User: How can a small helical binder cover a surface where exposed hydrophobic side chains lie right beside acidic ones? The target is a DUF1508 domain-containing protein from Flavobacteriaceae, and the binder is a 75-residue minibinder.

Target sequence: MTKPYYEIKKTITNEYYFNLKTSEGEIILYGEVFKSLEECKQQIIFIKQYAYDYDYYHSKLTKDNKHYFYLYLNEDTLLGKSNTYNTEEAKELGIASVMLYATVATIKNFSEEEE

Starting binder: QKLIPSKYSAEDVIKLDKAGKYKELEEAARDFVQNGLASAIELIVFLRKNGYGKNTKEKKRLMTIVVNQARKFLQ

Structure prediction before any mutation:
Amino acid sequence: MTKPYYEIKKTITNEYYFNLKTSEGEIILYGEVFKSLEECKQQIIFIKQYAYDYDYYHSKLTKDNKHYFYLYLNEDTLLGKSNTYNTEEAKELGIASVMLYATVATIKNFSEEEE
Amino acid sequence: QKLIPSKYSAEDVIKLDKAGKYKELEEAARDFVQNGLASAIELIVFLRKNGYGKNTKEKKRLMTIVVNQARKFLQ
């Protein structure tokens, strides 16, 4: 059975980032860029620890009235950012998806693969 | 996917929490998860619309139970 996962990749400048993906490949949370793989993995650990708590999810609107959310622990600690959604209801489903998937998702490191 | 009715509605989950019937609550949460992750996600959204998952430990308890059952099922 395919599980959700954190996809770790490298940027063209050799920095590391992750995306939290569903089992079907949809990205539901975007990570920040980190200078090291260790920092990237540590951020994933924080996400797994705090993603339970709805109080850490903060809803926002774009200029075009699209909905999105941040997952952050406090003013200084951003854990991740969502896609945009056309409705508040779809955004709330996205939050619930992150709450469920973030804690159980495995880590898949693609930063060492060559094309 | 075939017709197997859930034992519990989303409203039943709130009733069980208010009654302090936490073993039945865990069973209800597990039933939602076993019917599919979409079902569990919709339960979480329903609970948030009813004020669960924020502010106080009591209101967070129900949401924590539901998320933990989903986590156990996926592991």
């Amino acid at each position: 059975m395919t599980k959700p996962y954190y996809e770790i990749k490298k940027t063209i400048t050799n920095e590391y980032y992750f995306n939290l993906k569903t089992s079907e490949g949809e990205i539901i949370l975007y990570g920040e860029v980190f200078k090291s793989l260790e920092e990237c993995k540590q951020q994933i650990i924080f996400i797994k620890q705090y993603a339970y708590d709805y109080d850490y999810y903060h809803s926002k609107l774009t200029k075009d009235n699209k909905h999105y959310f941040y997952l952050y622990l406090n003013e200084d600690t951003l854990l991740g950012k969502s896609n945009t959604y056309n409705t508040e209801e779809a955004k709330e489903l996205g939050i619930a998806s992150v709450m469920l998937y973030a804690t159980v998702a495995t880590i898949k490191n693609f930063s060492e693969e060559e094309e | 996917q075939k017709l197997i009715p859930s034992k519990y509605s989303a409203e039943d989950v709130i009733k069980l929490d208010k009654a302090g019937k936490y073993k039945e609550l865990e069973e209800a949460a597990r039933d939602f998860v076993q019917n599919g992750l979409a079902s569990a996600i919709e339960l979480i959204v329903f609970l948030r619309k009813n004020g669960y998952g924020k502010n106080t430990k009591e209101k967070k308890r129900l949401m924590t139970i539901v998320v933990n059952q989903a986590r156990k099922f996926l592991q």

Expert: It has to bury nonpolar surface while leaving charged groups with partners or water. Initially, binder helix 3 lies against target Leu93, Ala96 and Leu100, while the following loop and helix 4 meet the target's Tyr52 to Asp55 stretch. All structures and effects here are computed, with none measured in an experiment. Each trial is compared with the parent sequence, the best design up to that point.

User: If you tried Lys57Ile + Lys60Arg in the binder, what would you anticipate?

Expert: Essentially no change in predicted binding, so the parent sequence stays. Both sit in helix 4, where position 57 makes no lasting target contact either way. Lys60 forms salt bridges with target Asp53 and Asp55, whereas Arg60 here rests against target Tyr52.

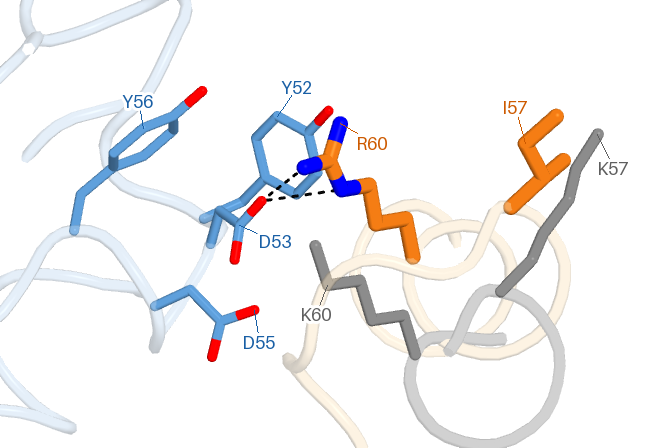
Lys57Ile + Lys60Arg with target Tyr52, Asp53 and Asp55, showing old side chains in gray, new ones in orange and target residues in blue. In every panel, a dashed line is a polar contact in that particular model; some don't hold up in repeat predictions, and the text doesn't count them.

User: Evaluate the effect of Lys60Arg alone on affinity.

Expert: No discernible effect is predicted, and the change is not kept. Arginine loses lysine's packing against target Asp53 but retains both salt bridges, which may suffice in this setting.

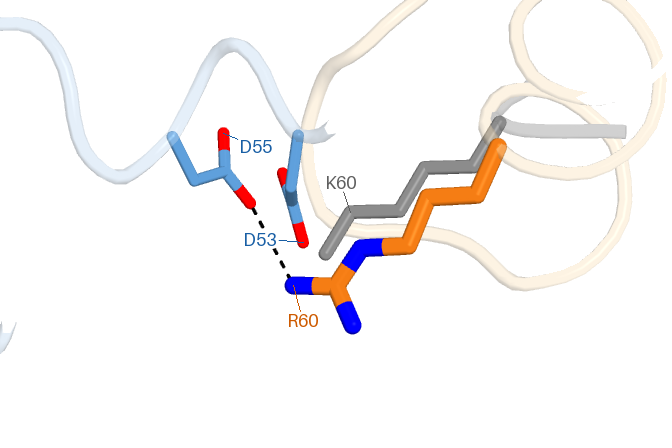
Lys60Arg with target Asp53 and Asp55.

User: Does Gly53Ala + Lys60Ile strengthen the binder's hold?

Expert: No, predicted binding gets weaker, and the pair is dropped. No reliable bound arrangement emerges. Isoleucine cannot pair with the target's aspartates, and alanine may restrict the binder loop where glycine skims target Asp53 to Asp55, but the two effects cannot be separated.

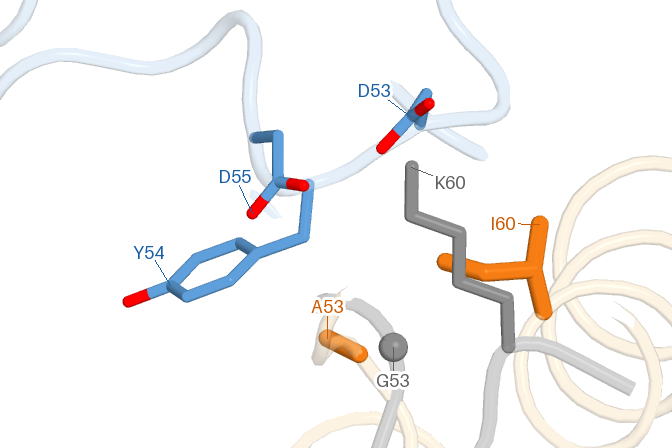
Gly53Ala + Lys60Ile laid onto the parent sequence's pose, with target Asp53, Tyr54 and Asp55.

User: Does the Val67Leu variant bind less or more avidly than the parent sequence?

Expert: More avidly, by prediction, and it becomes the parent sequence. From helix 4, valine reaches only target Tyr52, while leucine also reaches Met99 and Leu100. Neighboring contacts show both gains and losses, but the longer side chain plausibly fills this hydrophobic patch better.

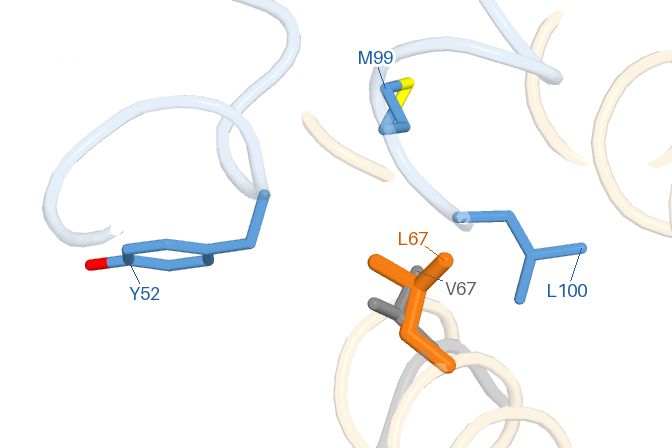
Val67Leu with target Tyr52, Met99 and Leu100.

User: What would you expect from Leu74Arg?

Expert: A predicted decline, so leucine stays. Near the end of helix 4, it covers target Leu100, Tyr101 and Val104, and its backbone hydrogen-bonds to target Lys3. Arginine trades these for a hydrogen bond to the backbone of target Thr2, apparently a poor exchange.

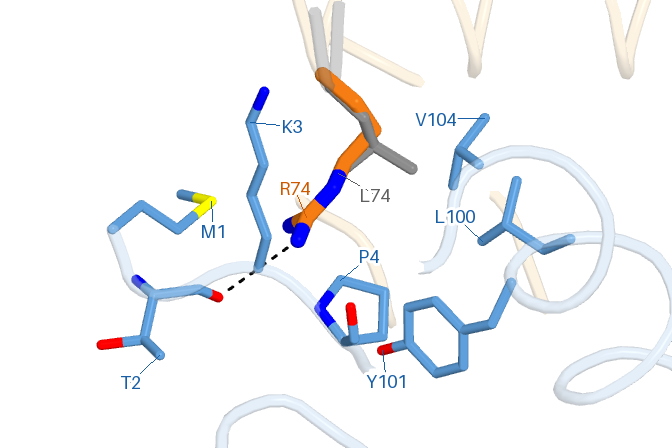
Leu74Arg with target Thr2, Lys3, Leu100, Tyr101 and Val104.

User: How does Ile44Trp affect affinity?

Expert: Computed affinity decreases sharply, and the change is rejected. Ile44 in helix 3 sits against the target's small Ala96. With tryptophan the binder cannot be placed reliably, perhaps because the indole is too bulky to fit between the helices.

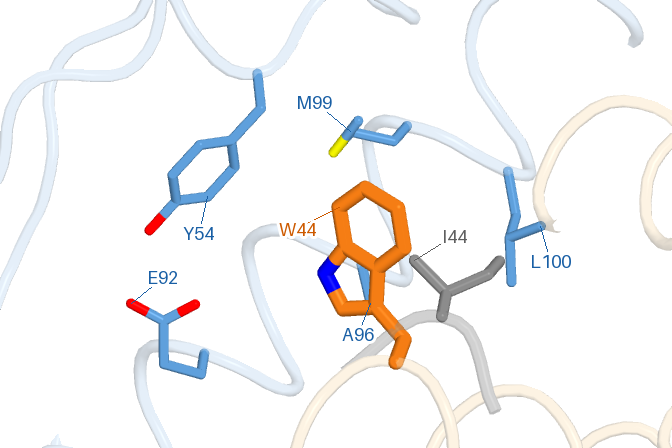
Ile44Trp with target Ala96, Met99 and Leu100.

User: Does Leu74Trp strengthen binding?

Expert: No, modelled binding stays roughly where it was, and leucine remains. Tryptophan keeps the backbone bond to target Lys3 and lies against Lys3 and Val104, but leaves Leu100 and Tyr101. Binder Ile44 picks up target Met99 and Leu100, possibly compensating.

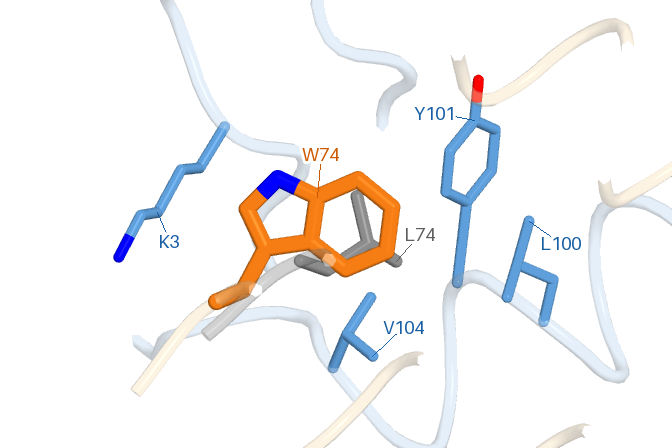
Leu74Trp with target Lys3, Leu100, Tyr101 and Val104.

User: Does Gln75Glu bind less or more avidly?

Expert: About equally avidly in the prediction, so it is not adopted. The binder's last residue only grazes target Lys3 in either form, and the new negative charge finds no steady salt bridge.

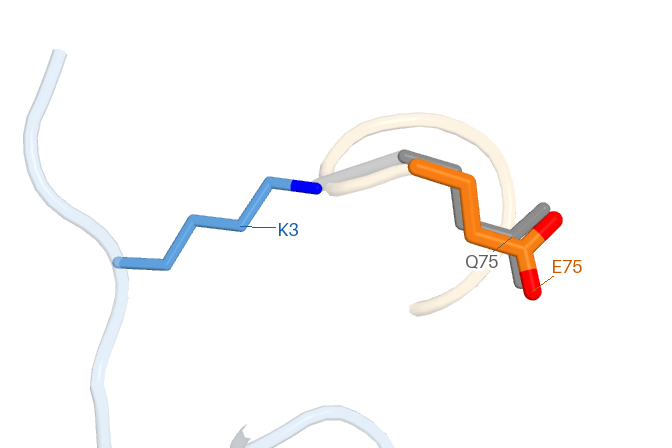
Gln75Glu with target Lys3.

User: What outcome would you anticipate for Ile41Ala?

Expert: Essentially no change in computed binding, and isoleucine stays. In helix 3 it contacts target Ser97, Leu100 and Tyr101, whereas alanine hardly reaches the surface. Among other shifts, binder Ala40 and Ile44 gain contact with target Leu100, which may offset the loss.

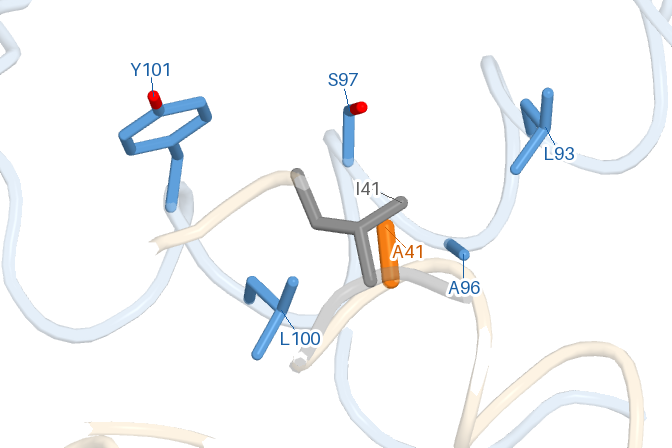
Ile41Ala with target Ser97, Leu100 and Tyr101.

User: Evaluate Asn55Phe.

Expert: Predicted affinity decreases, so asparagine is retained. This binder loop residue hydrogen-bonds through its backbone to target Asp55, and the variant has no dependable docked structure. Phenylalanine might disturb the loop's shape, but a backbone contact alone does not explain the result.

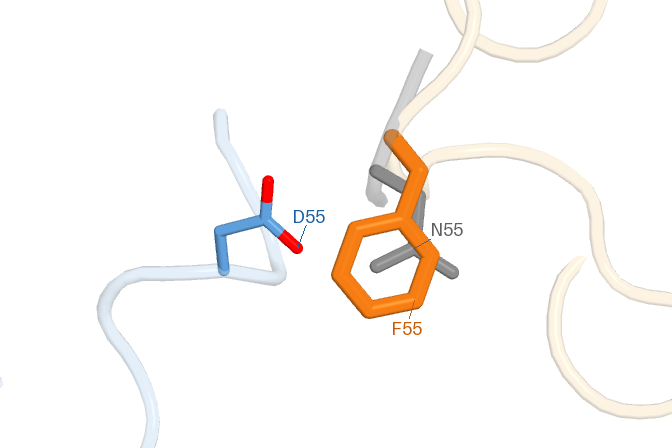
Asn55Phe with target Asp55.

User: Does Arg48Leu tighten the binder's hold?

Expert: Yes, it greatly strengthens predicted binding and joins Val67Leu in the parent sequence. Arg48 in helix 3 contacts target Tyr54 and forms a salt bridge with Glu92. Leucine gives up that bridge and nestles against target Tyr54 and Met99. Covering an aromatic ring and a methionine is probably worth more here than an ion pair that must compete with water.

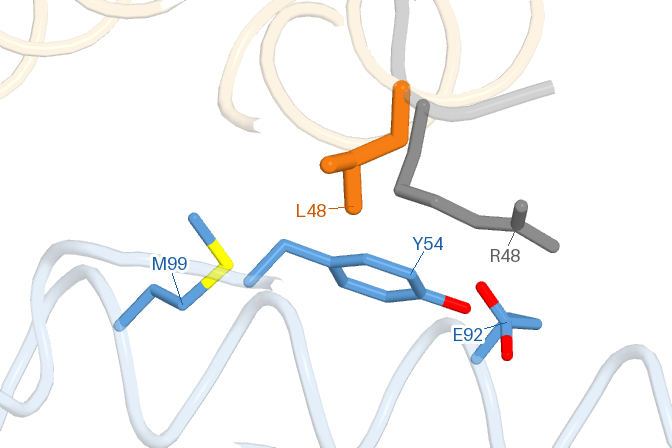
Arg48Leu with target Tyr54, Glu92 and Met99.

User: Is binding less or more avid with Ile44Gln?

Expert: Less avid, as modelled, so isoleucine stays. Glutamine still touches target Ala96 and adds a hydrogen bond to its backbone, but loses Leu100. That bond probably fails to repay the cost of taking an amide out of water.

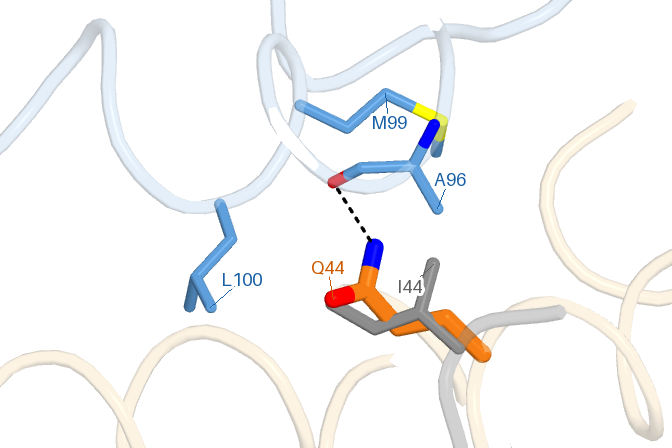
Ile44Gln with target Ala96, Met99 and Leu100.

User: If you tried Ile41Asn, what would you expect?

Expert: A decline in predicted binding, and it is discarded. A hydrogen bond to target Ser97 replaces packing against Ser97, Leu100 and Tyr101. Since alanine is tolerated in an earlier parent sequence, polarity seems a likelier cause than reduced size.

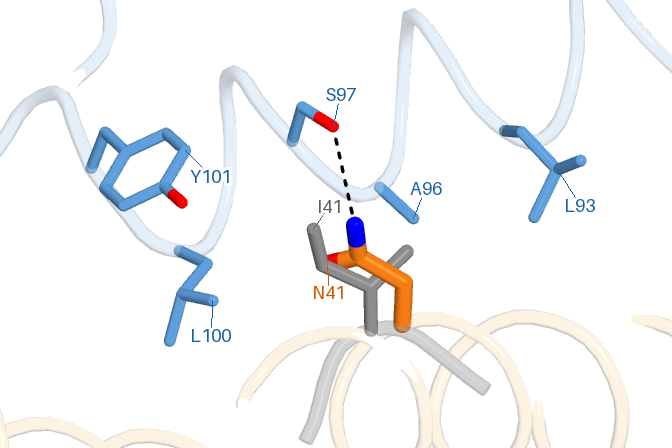
Ile41Asn with target Ser97, Leu100 and Tyr101.

User: What is the effect of Lys60His on affinity?

Expert: Predicted affinity falls steeply, so lysine stays. Histidine leans on target Tyr52 without bridging to Asp53 or Asp55, and the binder loop loses contacts with target Tyr54 and Asp55. A shorter, mostly neutral side chain appears ill suited to this acidic pair.

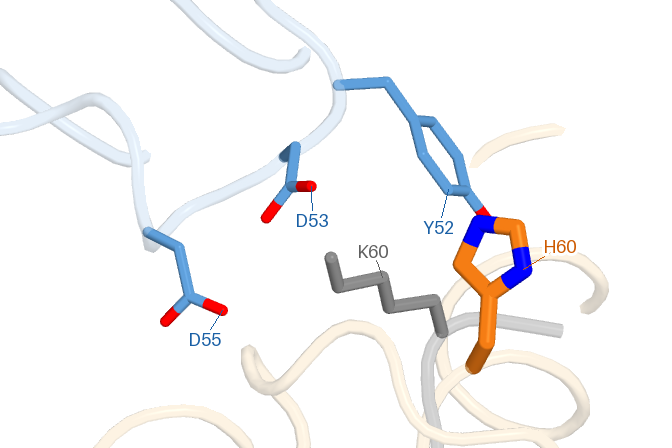
Lys60His with target Tyr52, Asp53 and Asp55.

User: Does Arg71Ala strengthen binding?

Expert: Yes, modelled binding strengthens, and the change is carried forward. Arginine in helix 4 lies against target Val104, while alanine only brushes Val104 and Tyr52. Binder Asn68 gains a hydrogen bond to target Tyr52, so removing a bulky, charged group may let the helix settle better.

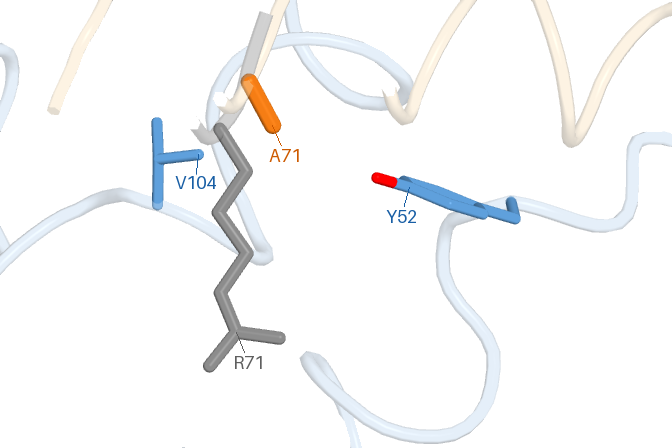
Arg71Ala with target Tyr52 and Val104.

User: On this parent sequence, does Lys60Arg bind less or more avidly?

Expert: Far less avidly, by prediction, and lysine is kept. Arginine bridges to target Asp53 but no longer to Asp55. Binder Gly53 loses its backbone hydrogen bond with target Tyr54, binder Lys54 leaves that same tyrosine, and binder Ile41 leaves target Ser97. The same change is neutral in the starting binder, which suggests that the altered interface accommodates arginine less easily.

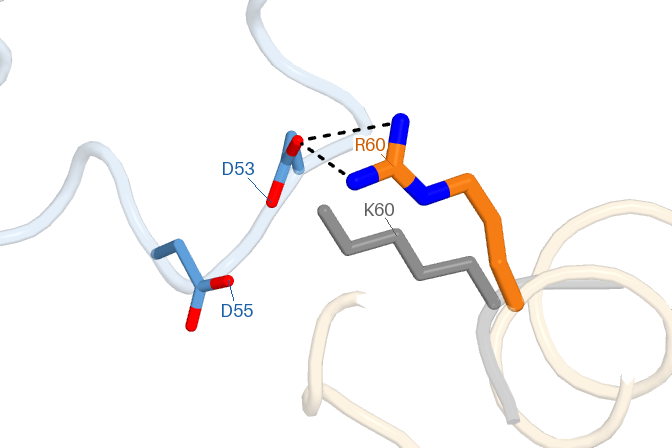
Lys60Arg with target Asp53 and Asp55.

User: What would you anticipate from Phe73Val + Leu74Tyr?

Expert: A predicted improvement, and both enter the parent sequence. Position 73 in helix 4 has no persistent target contact before or after. Tyr74 keeps target Val104, gives up Leu100 and Tyr101, and makes a backbone hydrogen bond to Lys3. Binder Leu37 and Ala40 gain target Leu100, although binder Leu67 loses target Met99 and the Asn68 hydrogen bond disappears. Neither change is tested alone, so the credit belongs to the pair.

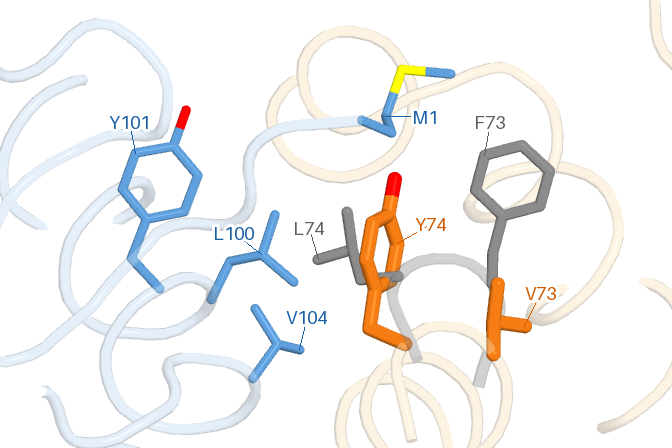
Phe73Val + Leu74Tyr with target Leu100, Tyr101 and Val104.

User: Evaluate the effect of Ala70Gln.

Expert: Computed affinity decreases, so alanine stays. From helix 4 it scarcely reaches target Leu100 and Val104. Glutamine does contact Leu100, and some contacts appear elsewhere, but binder Ile41 loses target Ser97 and Tyr101. The larger polar group may crowd this hydrophobic patch.

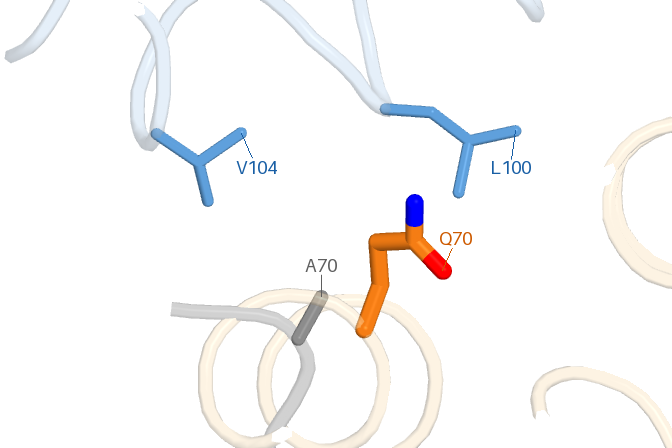
Ala70Gln with target Leu100 and Val104.

User: Which design is best overall?

Expert: The one carrying Arg48Leu + Val67Leu + Arg71Ala + Phe73Val + Leu74Tyr. It is predicted to bind far better than the starting binder, and its interface is modelled with confidence.

Final binder: QKLIPSKYSAEDVIKLDKAGKYKELEEAARDFVQNGLASAIELIVFLLKNGYGKNTKEKKRLMTIVLNQAAKVYQ

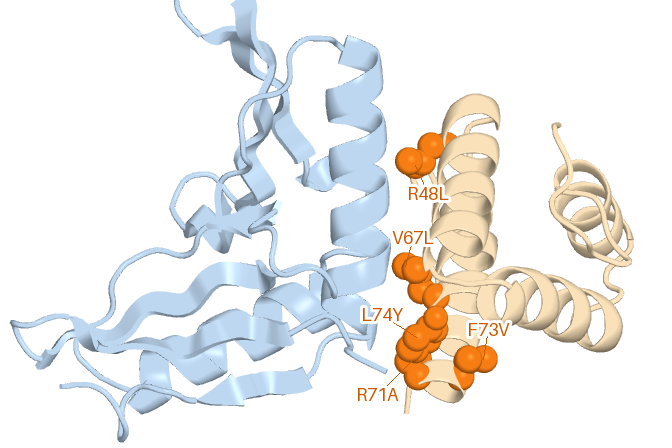
The final complex, with the target in pale blue, the binder in pale orange and side chains that differ from the start as orange spheres.

User: What does this target want from a binder?

Expert: The predictions favor medium-sized hydrophobic side chains at the center: binder Leu48 against target Tyr54 and Met99, binder Leu67 against target Tyr52 and Leu100, and binder Ile44 against target Ala96 and Leu100. Binder position 41 accepts isoleucine or alanine. Near target Val104, they favor a small residue at binder position 71 and leucine or an aromatic at 74, with tyrosine tested only alongside Val73.

At the acidic edge, they favor binder Lys60 bridging target Asp53 and Asp55, and an unchanged binder loop from Gly53 to Asn55 supplying backbone hydrogen bonds. They disfavor the amides tried at binder positions 41, 44 and 70, tryptophan at 44, phenylalanine at 55, arginine at 74 and histidine at 60. Even arginine at 60 is risky, because its predicted effect depends on the rest of the interface.